Designing a minibinder against an archaeal WD40 repeat protein

The target is a WD40 repeat domain-containing protein from Archaea, possibly a single domain of it. Its site combines a strand surface with a helical region bearing hydrophobic side chains and arginines. The binder has 79 residues in three helices.

Target sequence: MRNNRTIVRSLVTGQGTFLAMSDGLIVWETSSARKTLHLRTMATALLGVKEDNYSISKLFVGDKQGQLHVVQFPDFVLSHTVTVSDNALRAMCMTDHGDLLVADAKGRVLSVDKQGKPSSLFDTNRSVSSIRVERKTIRIQSGWEQCVYNWKGDLANSEDASRSFGDSLIMRRMRERKALEERRRAAEAQLRLLPSA

Starting binder: SKIMLELFDVLLDFMEEKMKETKKYGLTPRETFDNYYDETKERIEEFIEENKDKLSDKEAKKFRKQGIKELEIYANAMS

Backbone model:
């Protein structure tokens, strides 16, 4: 019998690391403790709701069957579960009003209100790996594309990040830093070959 | 500008440190950027405050927008 438990999602915070395992185990690891809970199915999305820079007030866990689980702190216990979609939940973010945006495996964007009531907003017809709210728009990552939608689901902008990789200022700086580090290491290695005086 | 390059160095150091931490949990650089998005924004604000005597309001606004956008490009490229 093989035990093939693998990490399928992770979330690193100042309060510790959360791990979602392939068998539904959710682990919260800190420097001093480890707490667990077990879902009936694999978790496919994690979101921590920040209380401040170092702590979260709750953890949202989306699963493969489209359920949203709410985990409360400090006890690390499941407080409730809501069915959001028939498809796996892939990405989540909070809005400014405290509603949750969820993207499912079919690329649908749904909203879950403070009472836990889901409603469908629109369908991107794309795979979604991350979702964010920026002012009055919803931004998703789909492969190398960033797509910006209004709240009605109209696509306003699409950017292919791969086209700008080589020309971006930060990528040029990164290459400069690496070249300098390579020269420094080579000089250091040559100095080690010199005899001691 | 020289100050913008300093911001890039700060953001690259920050993201490389976080990628090292998340690698043991199997996160990609893109996933690491997403996990630390709010922290990245706060680090940019800290940098702006540290350099407020050298930056106009217009430059600070540019640094906020460009810093996060450029780091996202880096994270995508490293994935």
């Amino acid at each position: 019998m093989r035990n093939n438990r693998t990490i399928v999602r992770s979330l690193v915070t100042g309060q510790g690391t959360f791990l979602a395992m392939s068998d539904g185990l959710i682990v919260w690891e800190t420097s001093s403790a480890r707490k667990t809970l077990h879902l009936r199915t694999m978790a496919t999305a994690l979101l921590g709701v920040k209380e401040d820079n170092y702590s979260i007030s709750k953890l949202f866990v989306g699963d493969k069957q489209g359920q949203l689980h709410v985990v409360q702190f400090p006890d690390f216990v499941l407080s409730h579960t809501v069915t959001v979609s028939d498809n796996a939940l892939r990405a989540m973010c909070m809005t400014d009003h405290g509603d949750l945006l969820v993207a499912d495996a079919k690329g649908r964007v749904l909203s879950v209100d403070k009472q836990g009531k889901p409603s469908s907003l629109f369908d991107t017809n794309r795979s979604v790996s991350s979702i964010r709210v920026e002012r009055k728009t919803i931004r998703i990552q789909s492969g190398w594309e960033q797509c910006v939608y209004n709240w009605k689901g109209d696509l306003a902008n699409s950017e292919d990040a791969s086209r700008s990789f080589g020309d971006s200022l930060i990528m040029r700086r990164m290459r400069e830093r690496k070249a300098l580090e390579e020269r420094r290491r080579a000089a250091e290695a040559q100095l080690r070959l010199l005899p001691s005086a | 500008s020289k100050i913008m390059l300093e911001l890039f160095d700060v953001l690259l150091d920050f993201m490389e440190e976080k990628m090292k931490e998340t690698k043991k949990y199997g996160l990609t650089p893109r996933e690491t950027f997403d996990n630390y998005y709010d922290e990245t924004k706060e680090r940019i604000e800290e940098f702006i405050e540290e350099n407020k005597d050298k930056l106009s309001d217009k430059e600070a606004k540019k640094f906020r927008k460009q810093g996060i956008k450029e780091l996202e490009i880096y994270a995508n490229a490293m994935s």

All structures and binding effects here are computed, not measured, and may be mistaken. Each step mutates the template, the best binder so far, and is compared with it.

1. Phe8→Arg with Glu72→Gln is predicted to weaken binding greatly. In the template, Phe8 rests against target Leu169, Ile170 and Arg173, while Glu72 pairs with target Arg132 and hydrogen-bonds to Gln146. The variant has no reliable pose. Placing a positive charge beside Arg173 and removing a salt bridge could both contribute.

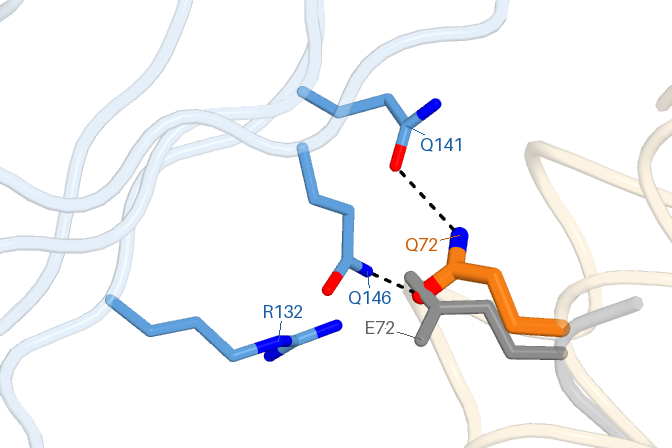
Glu72→Gln near target Arg132, Gln141 and Gln146, with the old side chain gray, the new one orange and target residues blue. These views use one predicted model apiece and draw its polar contacts as dashes; the text counts only contacts that most of the models share.

2. Phe8→Leu with Asn35→Gln is predicted to strengthen binding greatly. Leu8 gives up target Arg173 but keeps Leu169 and Ile170, which gain contacts from binder Leu5 and Tyr74, respectively. Gln35 still touches target Leu11 and adds hydrogen bonds to the backbone of Ser10 and Val12, plausibly through its longer reach. Either mutation may be responsible, and both enter the template.

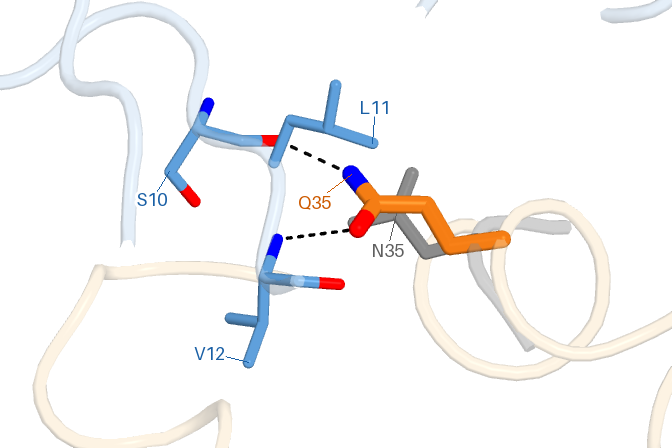
Asn35→Gln beside target Ser10, Leu11 and Val12.

3. Tyr37→Phe with Asn76→Asp is predicted to weaken binding. Phe37 stays against target Arg132 but lacks the hydroxyl that bonded to Glu134. Asp76, like the asparagine, lies on target Trp144 and Phe165. Binder Asp34 also loses its salt bridge to target Arg132. These polar losses may explain the decline, and the template is retained.

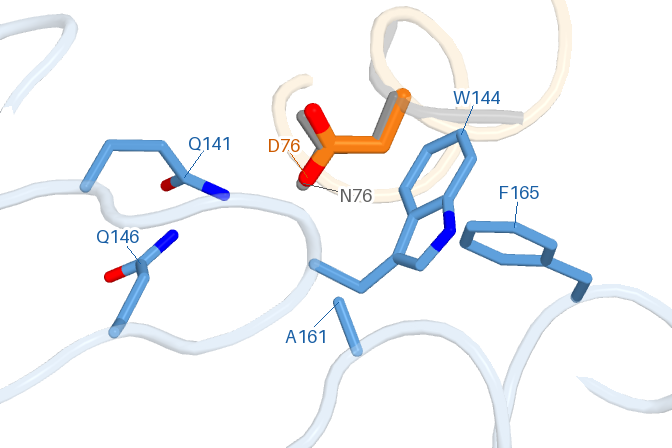
Asn76→Asp near target Trp144, Ala161 and Phe165.

4. A large weakening of binding is predicted for Arg30→Gln with Lys69→Thr. Arg30 hydrogen-bonds to target Ser130 and Gln141, despite the like charge of nearby Arg132, whereas Lys69 only grazes target Glu159. Shorter side chains may fail to reach these partners, but no dependable pose emerges to check this.

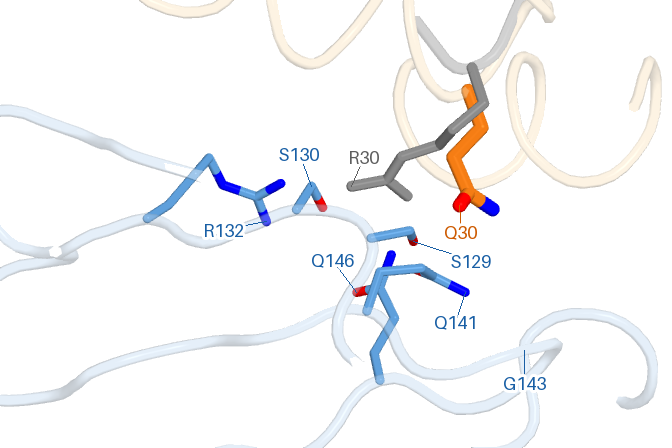
Arg30→Gln near target Ser130, Arg132 and Gln141.

5. Tyr36→Ile with Lys69→Arg is predicted to weaken binding substantially. Ile36 loses the tyrosine's faint contact with target Val12, while Arg69 turns a marginal contact with target Glu159 into a salt bridge. Elsewhere, binder Glu39 loses its pairing with target Lys50. These modest changes do not explain so large an effect.

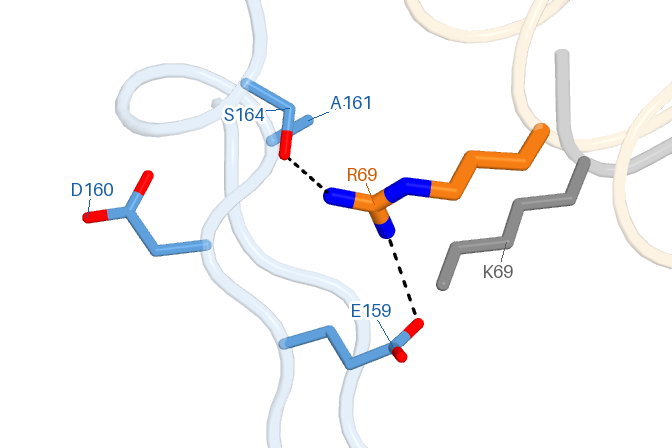
Lys69→Arg near target Glu159, Asp160 and Ala161.

6. Together, Leu8→Ile, Asp13→Phe and Asp34→Asn are predicted to weaken binding sharply. Ile8 keeps target Leu169 and Ile170 and adds Arg173. However, Phe13 and Asn34 forfeit the aspartates' salt bridges to target Arg177 and Arg132, respectively, and binder Asp9 also releases Arg177. Lost charge pairing is a plausible cause.

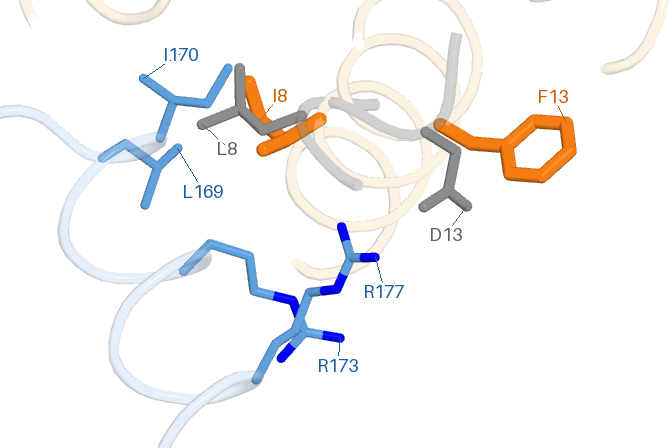
Leu8→Ile and Asp13→Phe near target Leu169, Ile170, Arg173 and Arg177.

7. For Glu72→Gln with Ile73→Lys, the prediction is much weaker binding. Gln72 preserves the hydrogen bond to target Gln146 and adds one to Gln141, which binder Arg30 ceases to bond. Lys73 keeps only Ser164 of the isoleucine's target partners, Ser164 and Ser168. A charged side chain may fit poorly here, though its effect is not isolated.

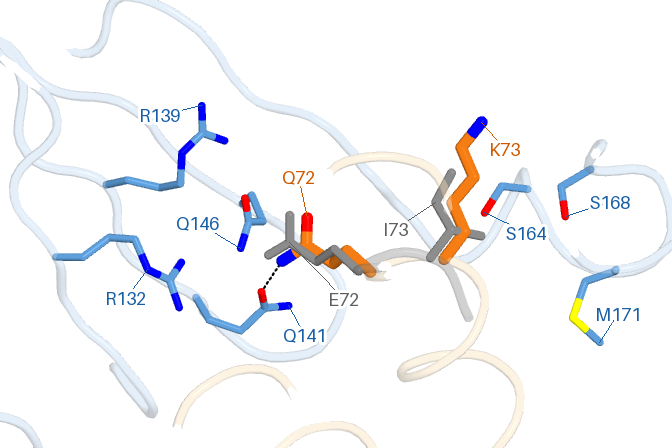
Glu72→Gln and Ile73→Lys near target Gln141, Gln146, Ser164 and Ser168.

8. The combination of Tyr37→Phe, Glu72→Trp and Asn76→Asp is predicted to strengthen binding. Where Glu72 only hydrogen-bonded to target Gln146, Trp72 lies across Gln146, Glu159 and Ala161 and bonds to Gln141. Phe37 again keeps target Arg132 without the Glu134 bond, and Asp76 adds target Ala161 to Trp144 and Phe165. Since those two mutations were unfavorable as a pair in step 3, Trp72 accounts for the reversal, probably through its broad ring and hydrogen-bond donor. All three enter the template.

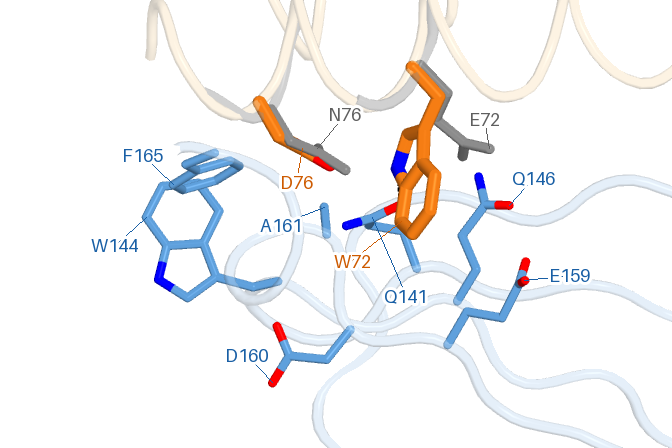
Glu72→Trp and Asn76→Asp near target Gln141, Trp144, Gln146, Glu159 and Ala161.

9. Leu12→Arg, Glu70→Asp and Leu71→Phe are jointly predicted to weaken binding greatly. Leu12 sits against target Ile170, Met174 and Arg177, Glu70 hydrogen-bonds to the target backbone at Leu169 and Ile170, and Leu71 merely brushes Ile170. The variant cannot be placed with confidence. Arginine may disrupt the hydrophobic patch, and aspartate may be too short for the backbone bonds.

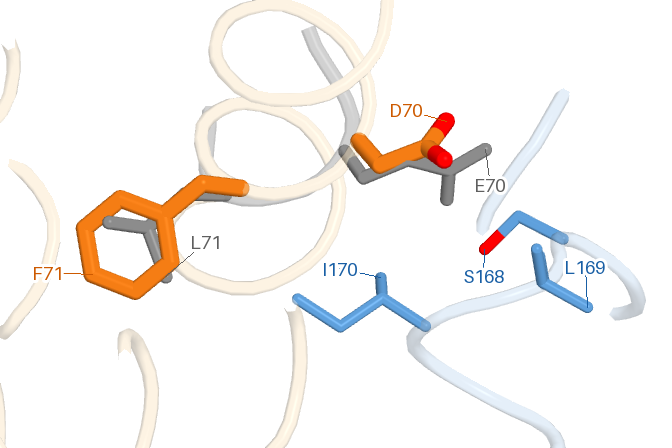
Glu70→Asp and Leu71→Phe, laid onto the earlier pose, near target Ser168, Leu169 and Ile170.

10. Binding is predicted to weaken markedly with Glu42→Tyr and Trp72→Tyr. Glu42 hardly reaches target Asn53, and Tyr42 finds no lasting partner. The pose shifts: Tyr72 meets target Gly143 and Trp144 in place of the tryptophan's partners, and binder Tyr25 leaves target Ser10, Val12 and Thr17. An aromatic ring alone may not suffice at binder position 72.

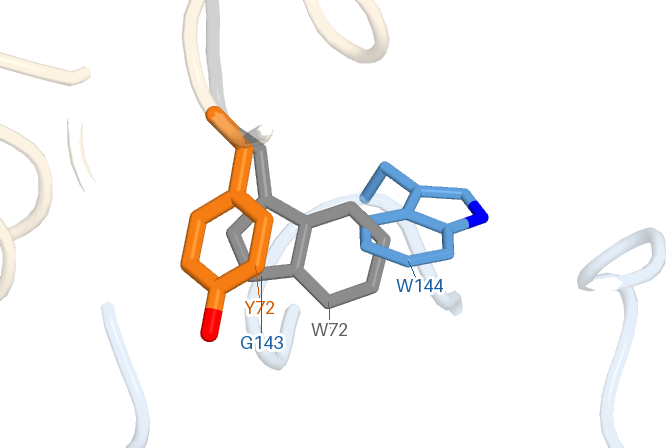
Trp72→Tyr near target Gly143 and Trp144, with the old binder laid onto the new pose.

11. Leu12→Trp with Trp72→Ile is predicted to weaken binding severely. No reliable pose is found. Tryptophan may crowd the leucine's place against target Ile170 and Met174, while Ile72 can neither donate a hydrogen bond to target Gln141 nor offer a flat ring to Gln146, Glu159 and Ala161.

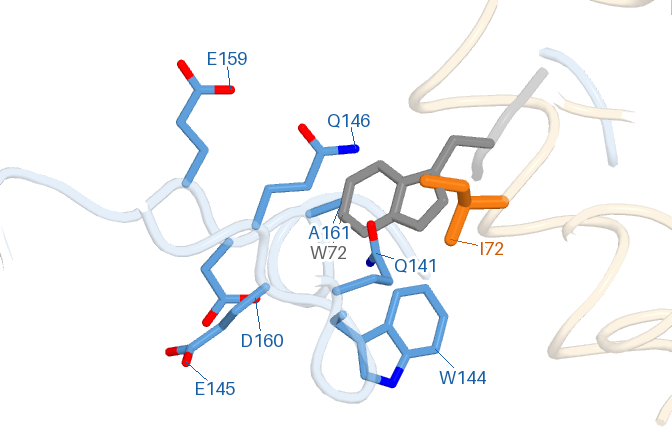
Trp72→Ile near target Gln141, Gln146, Glu159 and Ala161.

12. Leu8→Phe, Gln35→Met and Ile73→Gln are predicted to weaken binding greatly. The binder adopts a different pose. Phe8 adds target Arg173 to Leu169 and Ile170, while Gln73 keeps target Phe165 but loses Ser164 and Ser168. Met35 leaves target Ser10, Leu11 and Val12 for Val8, Arg9, Met42, Thr44 and Arg90, suggesting that the glutamine's amide helps fix the orientation.

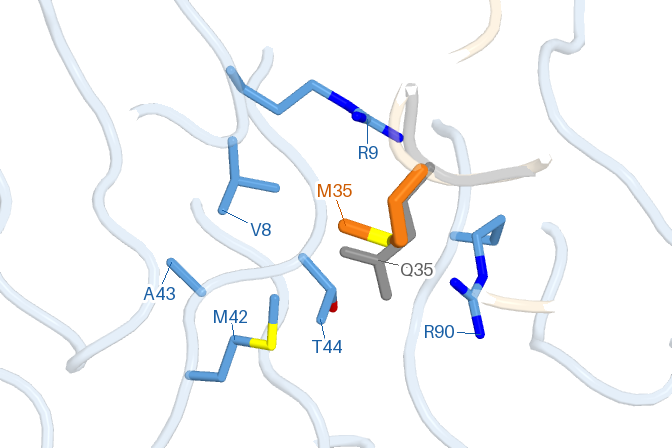
Gln35→Met near target Val8, Arg9, Met42, Thr44 and Arg90, with the old binder laid onto the new pose.

13. Far weaker binding is predicted for Glu70→Ser, Tyr74→Thr and Asp76→Ile. In the template, Glu70 bonds to the target backbone, Tyr74 covers target Ile170, Met171 and Met174, and Asp76 meets target Trp144, Ala161 and Phe165. The variant's pose is uncertain, but the smaller serine and threonine probably leave gaps.

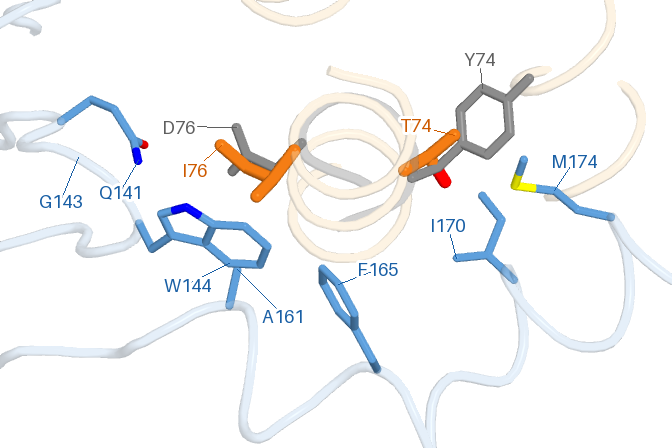
Asp76→Ile and Tyr74→Thr near target Trp144, Phe165, Ile170 and Met174.

14. Asp9→Gly, Leu12→Phe and Phe37→Tyr are predicted to weaken binding substantially. No trustworthy pose results. Glycine cannot form Asp9's salt bridges to target Arg173 and Arg177 and may loosen the helix, while Phe12 may be too bulky beside target Ile170 and Met174. Tyr37 restores a residue that earlier templates carried against target Arg132.

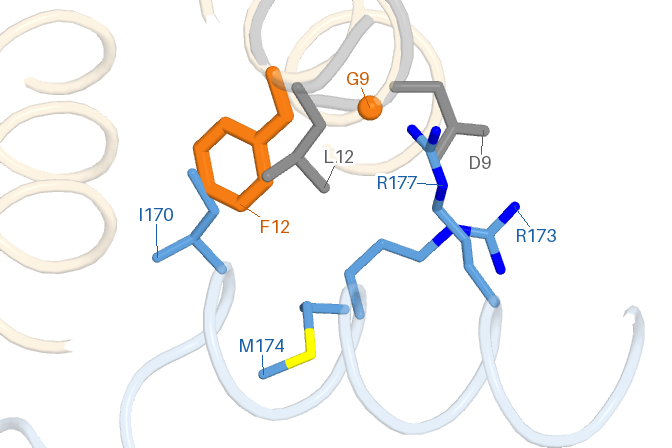
Leu12→Phe and Asp9→Gly, laid onto the earlier pose, near target Ile170, Arg173, Met174 and Arg177.

15. Leu5→Gln with Ile73→Asn is predicted to weaken binding greatly. Leu5 leans on target Leu169 and Arg173, and Ile73 on target Ser164, Phe165 and Ser168. The variant lacks a credible pose, perhaps because polar amides replace two hydrophobic contacts at once.

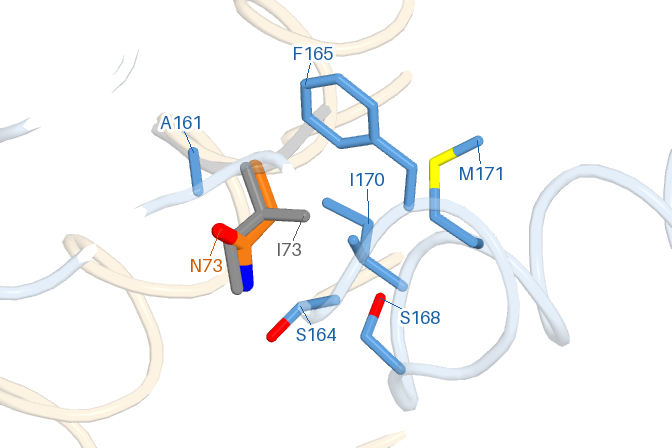
Ile73→Asn, laid onto the earlier pose, near target Ser164, Phe165 and Ser168.

The best design is that of step 8, carrying Phe8→Leu, Asn35→Gln, Tyr37→Phe, Glu72→Trp and Asn76→Asp. It has a confidently modelled interface and is predicted to bind far more strongly than the starting binder.

Final binder: SKIMLELLDVLLDFMEEKMKETKKYGLTPRETFDQYFDETKERIEEFIEENKDKLSDKEAKKFRKQGIKELWIYADAMS

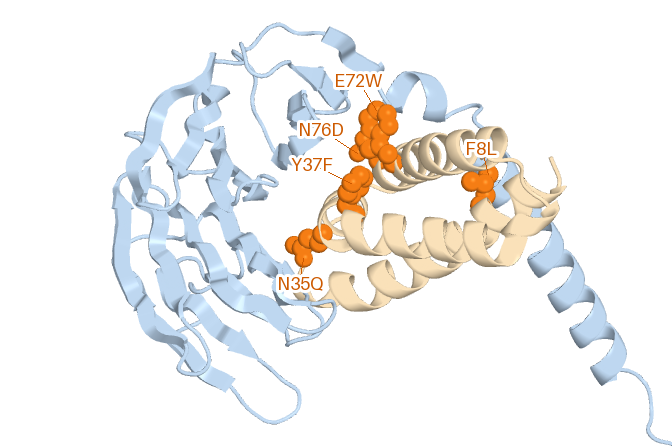
The final complex, with the target pale blue, the binder pale orange and side chains that differ from the start as orange spheres.

Against the target's helical region, the predictions favor leucines at binder positions 5, 8 and 12, together with Ile73 and Tyr74, covering target Phe165, Leu169, Ile170, Met171 and Met174. Acidic side chains at binder positions 9, 13 and 16 complement target Arg177, with Asp9 also engaging Arg173, and binder Glu70 reaches the target backbone. On the strands, they favor binder Gln35 for backbone hydrogen bonds, Asp34 opposite target Arg132 and, most clearly, Trp72 beside target Gln141 and Gln146.

The predictions argue against charged or bulky replacements for binder Leu12, polar residues at position 73, shorter side chains at 70, smaller ones in place of Trp72, and loss of the acids facing the target's arginines. Because these mutations were all tested in combination, each caution remains an inference.